Amino acid replacements in a minibinder against an IstB-like ATP-binding protein

The target was an IstB-like ATP-binding protein from Actinomycetota: MIAGLDAGNYLEQRLNVVFQGATGSGKSHLLCALVKSACRARYRAVYVRMPDLAEQVTVASNKPGGVPKLVRKYATYNLLAIDEWLVDKPDELFKRFLLELMELRYDTVSTAFATQLATKEWHRQLGGDTIADTILDRIVHNAIWINTGEYNMRQRHGQAMLDN

The starting design was a helical minibinder of 65 residues: NNNDSSSKKLRKLIIIAIILFLGIDFDPDEIKEFKEEVREAAEKGNYEAIQKIVEKYIKKFAEKQ

A model of the two together, with the target as the first chain:
């Protein structure tokens, strides 16, 4: 079992993963590690920050067919790593983009998320409506949760040096 | 099979853990130790133990930064 996993067949399992923990707990490094590993295995993988993705959606909305094209772009990556998940509440345009994106990725490809928000807070942050419920169902149904804890690499490293 | 949900979740955690640590620049001895700890916990079917092992090695990585 473990030896077979070294062959890089992991993305065919259609895995969703959530790294949950405090700011500075290493979540971004963990997302980058997943992307790096996927690229080494010759998969298409991308890292994006949620605020930057929201900006891309806004820019795309200024072109006929721009948003659907952007959806298809991100729907086809074997691994999509979204950092700063729900750091801001998405507006209605971005929320509809997320809905279509997660629908297309559901049970077909792998998506990874990094967030400091507890699962209970996701529904409210997405607007607390039926669209929010659908987005959540597409993510959490098949997700593995990894707690990065309260560890703050920047603050804890500084604190340890001062205490010495 | 009858414990399909638990078995699938355990396998997914192991997959993610291995993928993750292949992407982190741990030295070969650390990777070997990680794999042995995961193998031992997996033989017992203990999801919680494997999750603790993964979180332990995440802390080790964070402390090296």
């Amino acid at each position: 079992m473990i030896a077979g996993l070294d062959a890089g067949n992991y993305l065919e399992q259609r895995l969703n993963v959530v790294f949950q923990g405090a700011t500075g707990s290493g979540k971004s490094h963990l997302l980058c590690a997943l992307v790096k590993s996927a690229c080494r295995a010759r998969y298409r993988a991308v890292y994006v920050r949620m605020p930057d993705l929201a900006e891309q959606v806004t820019v795309a909305s200024n072109k006929p067919g721009g948003v659907p094209k952007l959806v298809r772009k991100y729907a086809t990556y074997n691994l999509l790593a979204i950092d700063e998940w729900l750091v801001d509440k998405p507006d209605e345009l971005f929320k509809r983009f997320l809905l279509e994106l997660m629908e297309l990725r559901y049970d077909t490809v792998s998506t990874a998320f990094a967030t400091q928000l507890a699962t209970k807070e996701w529904h409210r942050q997405l607007g607390g409506d039926t669209i929010a419920d659908t987005i959540l169902d597409r993510i959490v149904h098949n997700a593995i949760w990894i707690n990065t804890g309260e560890y703050n690499m920047r603050q804890r490293h500084g604190q340890a040096m001062l205490d010495n | 099979n009858n414990n399909d949900s638990s078995s699938k979740k355990l396998r997914k955690l192991i997959i993610i853990a291995i993928i993750l640590f292949l992407g982190i620049d741990f030295d070969p001895d650390e990777i070997k130790e990680f794999k042995e700890e995961v193998r031992e916990a997996a033989e017992k079917g203990n999801y919680e133990a494997i999750q603790k092992i993964v979180e332990k090695y995440i802390k080790k990585f964070a402390e090296k930064q």

Binder helix 1 laid I15, I16, I19 and L20 across a largely hydrophobic patch that included target Y10, L15, V17, L30 and L34. Helix 3 followed the target strand around W145, I146 and N147, hydrogen bonding to its backbone through Q51 and E55. All structures and outcomes here are predictions, with no affinity measurements behind them. Each round modified the best design so far, called the template.

Round 1. K8R gave a predicted gain and became the template. Neither lysine nor arginine held a steady target contact from this helix 1 position, so the contacts left the gain unexplained.

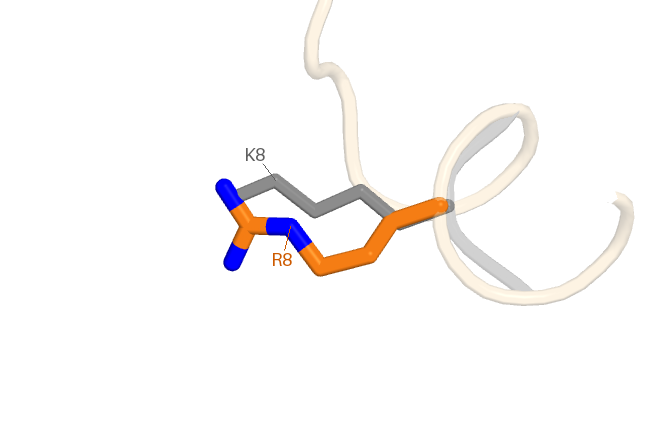
K8R, with no target residue near enough to draw; close-ups show old side chains in gray, new ones in orange and target residues in blue. In every panel, a dashed line is a polar contact in that particular model; the discussion ignores those that don't recur across predictions.

Round 2. K12T with A62R left predicted binding about level, and the template stayed. In helix 1, T12 kept the lysine's contacts with target L15 and I144 and added Y10. In helix 3, R62 hydrogen bonded to the backbone of target T148 and E150. The binder shifted, however, and its K9 and I16 left target I144, perhaps cancelling any benefit.

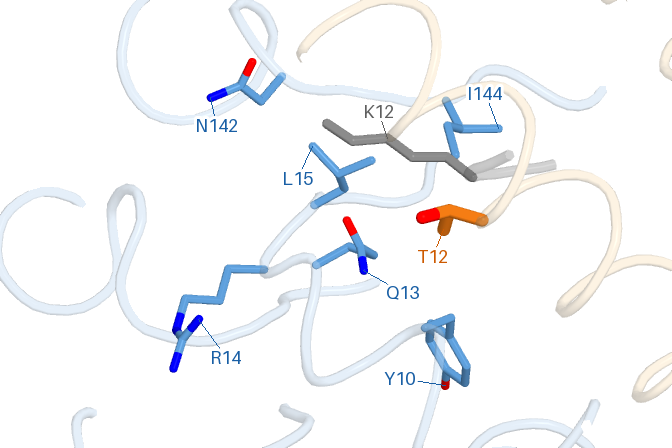
K12T beside target Y10, L15 and I144.

Round 3. K12F was predicted to stabilize the complex and was carried forward. Phenylalanine retained target L15 and I144 while reaching Y10, Q13, N16 and V17. A broad, uncharged ring probably filled this mostly nonpolar site better than a flexible lysine. Binder R8 also gained a salt bridge to target D107 and a hydrogen bond to the Q13 backbone.

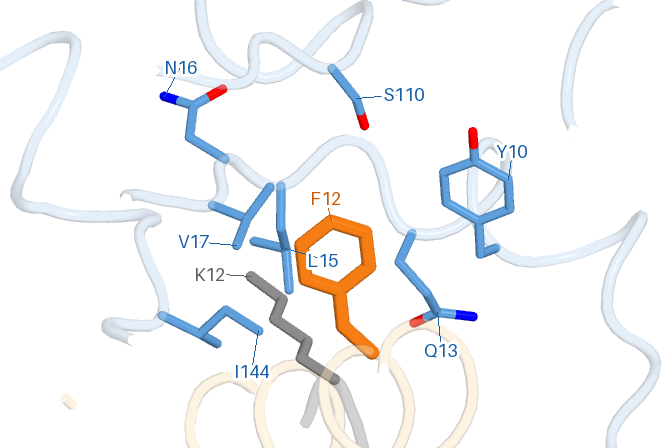
K12F among target Y10, Q13, L15, V17 and I144.

Round 4. With I18A, I19V, L22E and Q51K, the design was expected to be a stronger binder and became the template. In helix 1, A18 gave up a marginal contact, V19 kept target Y10 and L34 but lost A7 and S37, and position 22 remained unengaged. K51 in helix 3 lay against target W145 instead of bonding to its backbone, while binder K59 reached target T148 and G149. No single replacement could be credited.

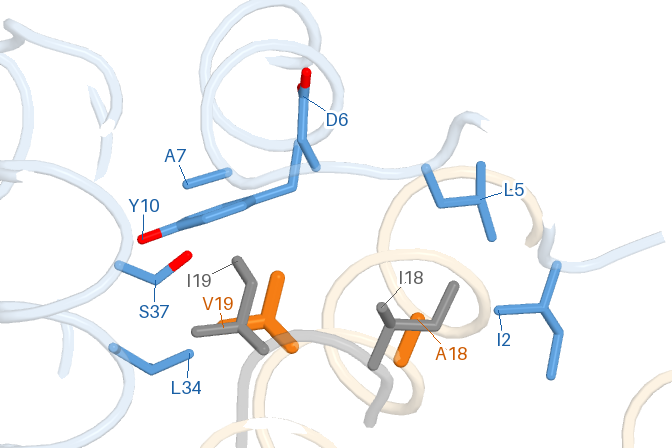
I19V and I18A near target A7, Y10, L34 and S37.

Round 5. R39V with E55S brought a large predicted loss and was dropped. V39 in helix 2 only grazed target I2. S55 preserved the hydrogen bond to the target N147 backbone but lost glutamate's packing against I146 and N147, and binder K51 left target W145. The hydrogen bond alone may have been insufficient.

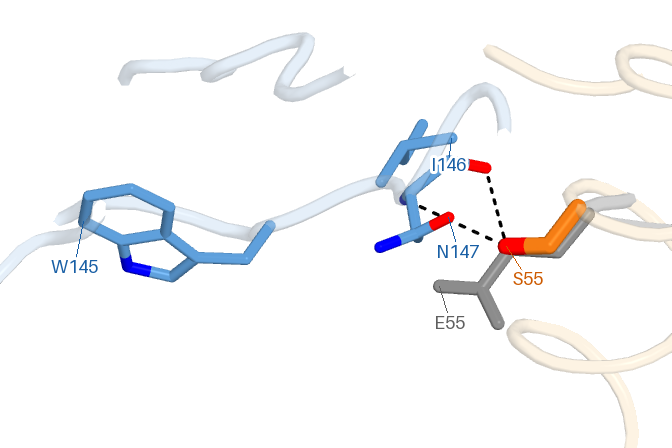
E55S beside target W145, I146 and N147.

Round 6. K64N made no appreciable predicted difference, so the template stood. Neither side chain engaged the target steadily from this position at the end of helix 3.

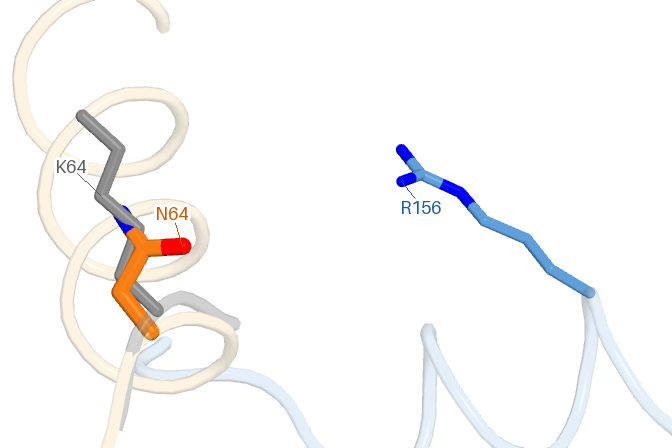
K64N near target R156.

Round 7. Together, F12I, K51R, A62E and E63S were predicted to destabilize the complex greatly and were set aside. I12 no longer reached target N16 or V17, R51 scarcely met W145, E62 traded S25 for T148, and position 63 stayed unengaged. Binder R8 also lost its salt bridge. Removing the ring was a plausible cause, though not an isolated one.

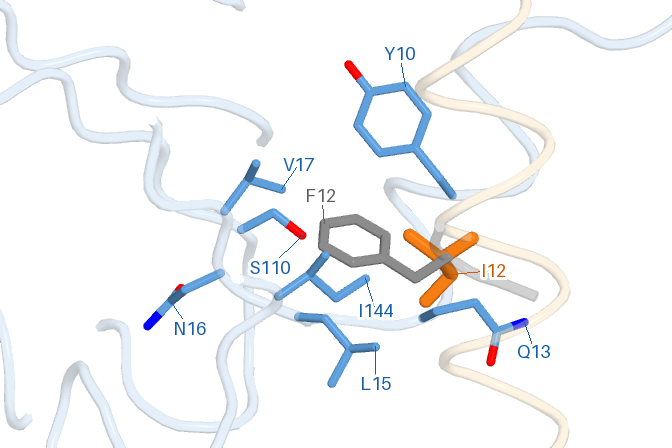
F12I among target Y10, L15, N16, V17 and I144.

Round 8. The I14M and Y47D variant was expected to be a much weaker binder and was not kept. M14 in helix 1 found target I2, but D47 in helix 3 lost the tyrosine's contact with target I144, and binder K51 left target W145. A short, charged side chain was probably a poor cover for isoleucine.

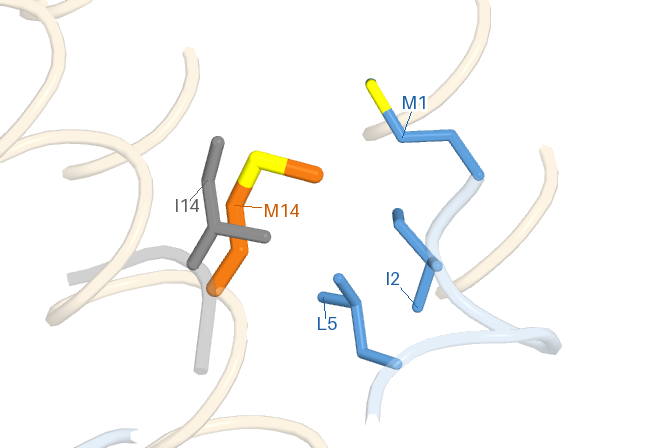
I14M near target M1, I2 and L5.

Round 9. A predicted gain followed I15G with K35R, making this the template. G15 surrendered packing against target N9 and Y10, and R35 in helix 2 only brushed L5. Meanwhile, binder F12 reached target S110, A18 met A7, and V38 met L5. Glycine usually costs helix stability, but removing bulk here may have let its neighbors settle closer.

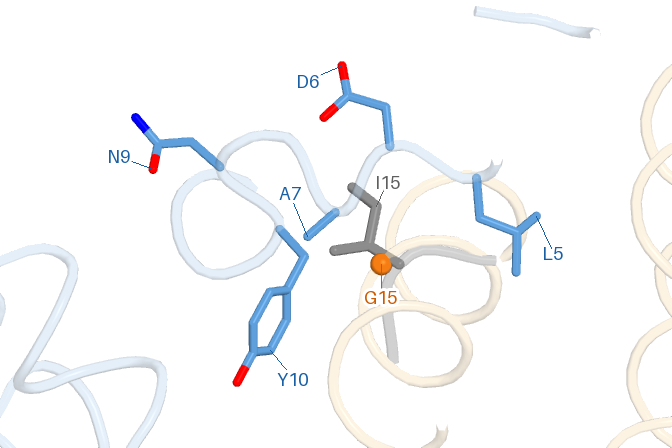
I15G beside target A7, N9 and Y10.

Round 10. F12Q with Y47F produced a large predicted loss, leaving the template in place. Q12 hydrogen bonded to the target Y10 backbone but abandoned N16, V17, S110 and I144. F47 also lost target I144, and binder R8 lost its contacts. A polar bond apparently could not make up for these losses.

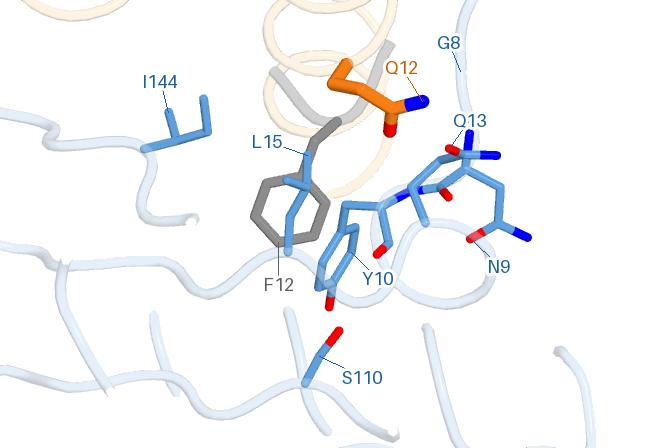
F12Q among target Y10, Q13, L15 and I144.

Round 11. G15Y and V19F were predicted to destabilize the complex and were discarded. Both rings lay against target G8, N9 and Y10, but position 19 lost L34, while binder F12 and A18 lost target S110 and A7. The added bulk may have propped helix 1 away from its seat.

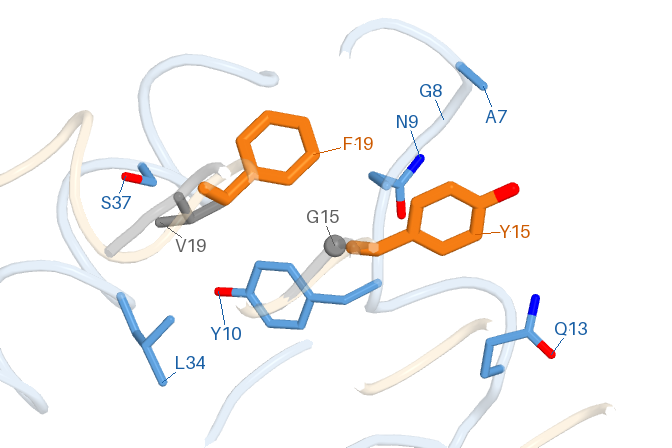
V19F and G15Y near target G8, N9, Y10 and L34.

Round 12. E55F alone was expected to make a far weaker binder, and the template was retained. The ring touched target I146 but lost N147, including the backbone hydrogen bond that phenylalanine's side chain cannot make. Hydrophobic packing alone seemed inadequate at this strand edge.

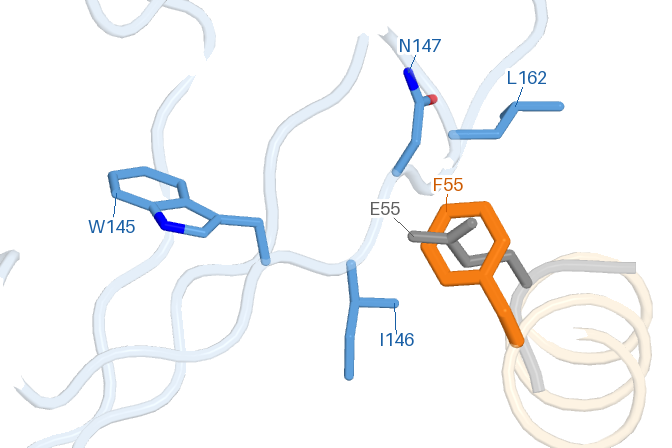
E55F beside target I146 and N147.

Round 13. Predicted binding hardly moved with L20A and E43D, which were not adopted. A20 gave up leucine's packing against target F19, L30 and L34, while position 43 in helix 2 remained unengaged. New contacts, including a salt bridge from binder E22 to target R40, may have compensated.

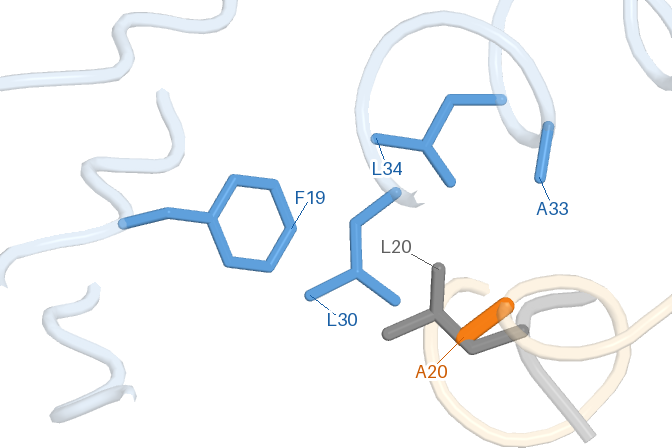
L20A near target F19, L30, A33 and L34.

Round 14. F12L with E55D was predicted to destabilize the complex severely and was dropped. L12 held target Y10, L15 and I144 but lost Q13, N16, V17 and S110. D55 kept the negative charge yet made only faint contact with target I146 and N147, without the hydrogen bond. Both side chains probably lacked reach.

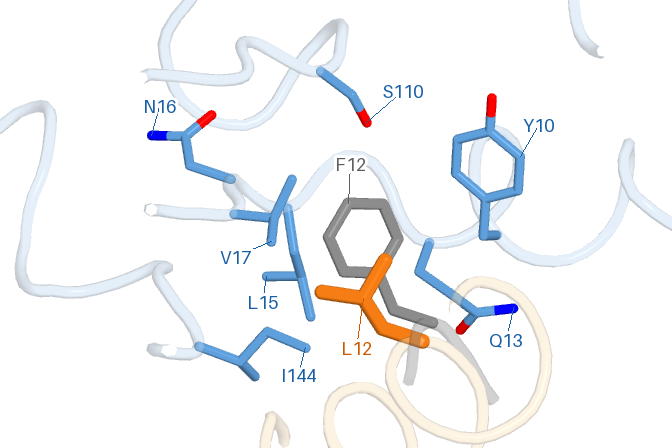
F12L among target Y10, L15, V17 and I144.

Round 15. K59Q was essentially neutral in prediction, so the template remained. Glutamine in helix 3 kept target G149 but lost N147 and T148, suggesting that those lysine contacts contributed little.

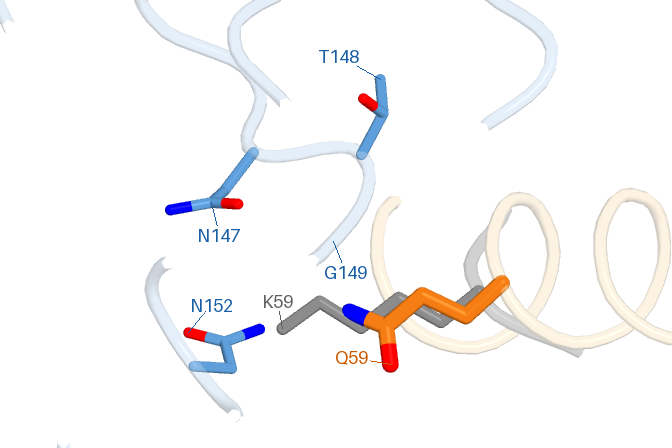
K59Q beside target N147, T148 and G149.

Round 16. G23Y with A62Y yielded a predicted gain and was kept. Both original residues had only skimmed the target. Y23, at the end of helix 1, now rested against target A33, K36 and S37. Y62 covered target S25, G26, H29 and L30 and hydrogen bonded to H29. The rings probably filled unused surface, though their contributions were not separated.

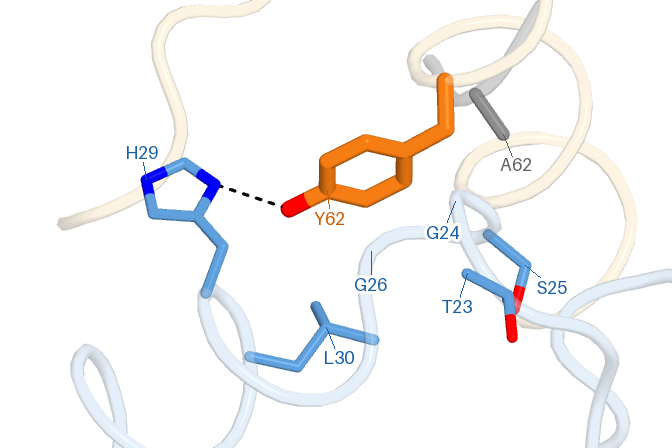
A62Y beside target S25, G26, H29 and L30.

The overall best design carried K8R, K12F, I15G, I18A, I19V, L22E, G23Y, K35R, Q51K and A62Y. It had a confidently modelled interface and was expected to be a far stronger binder than the start: NNNDSSSRKLRFLIGIAAVLFEYIDFDPDEIKEFREEVREAAEKGNYEAIKKIVEKYIKKFYEKQ

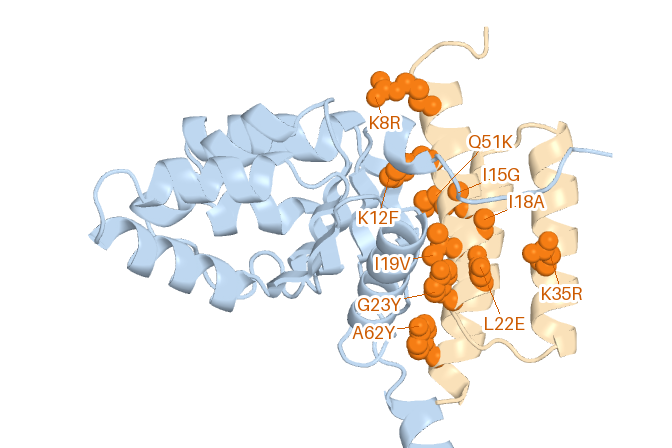
The final complex, with the target in pale blue, the binder in pale orange and side chains that differ from the start as orange spheres.

Against this target, the predictions favored phenylalanine at binder position 12, spanning target Y10, L15, V17 and I144, with R8 nearby to pair with target D107. At position 55 they favored glutamate, which both lay along the target strand and hydrogen bonded to the N147 backbone. Designs with shorter or purely hydrophobic residues there fared much worse, as did those replacing F12 or Y47, although those last two were only replaced alongside other changes.

Bulk was best placed selectively. The predictions favored small residues at binder positions 15 and 18, valine at 19, and tyrosines at 23 and 62, each as part of a combination. They argued against paired aromatic rings at 15 and 19, and against giving up the contacts of F12 or E55 for new ones elsewhere.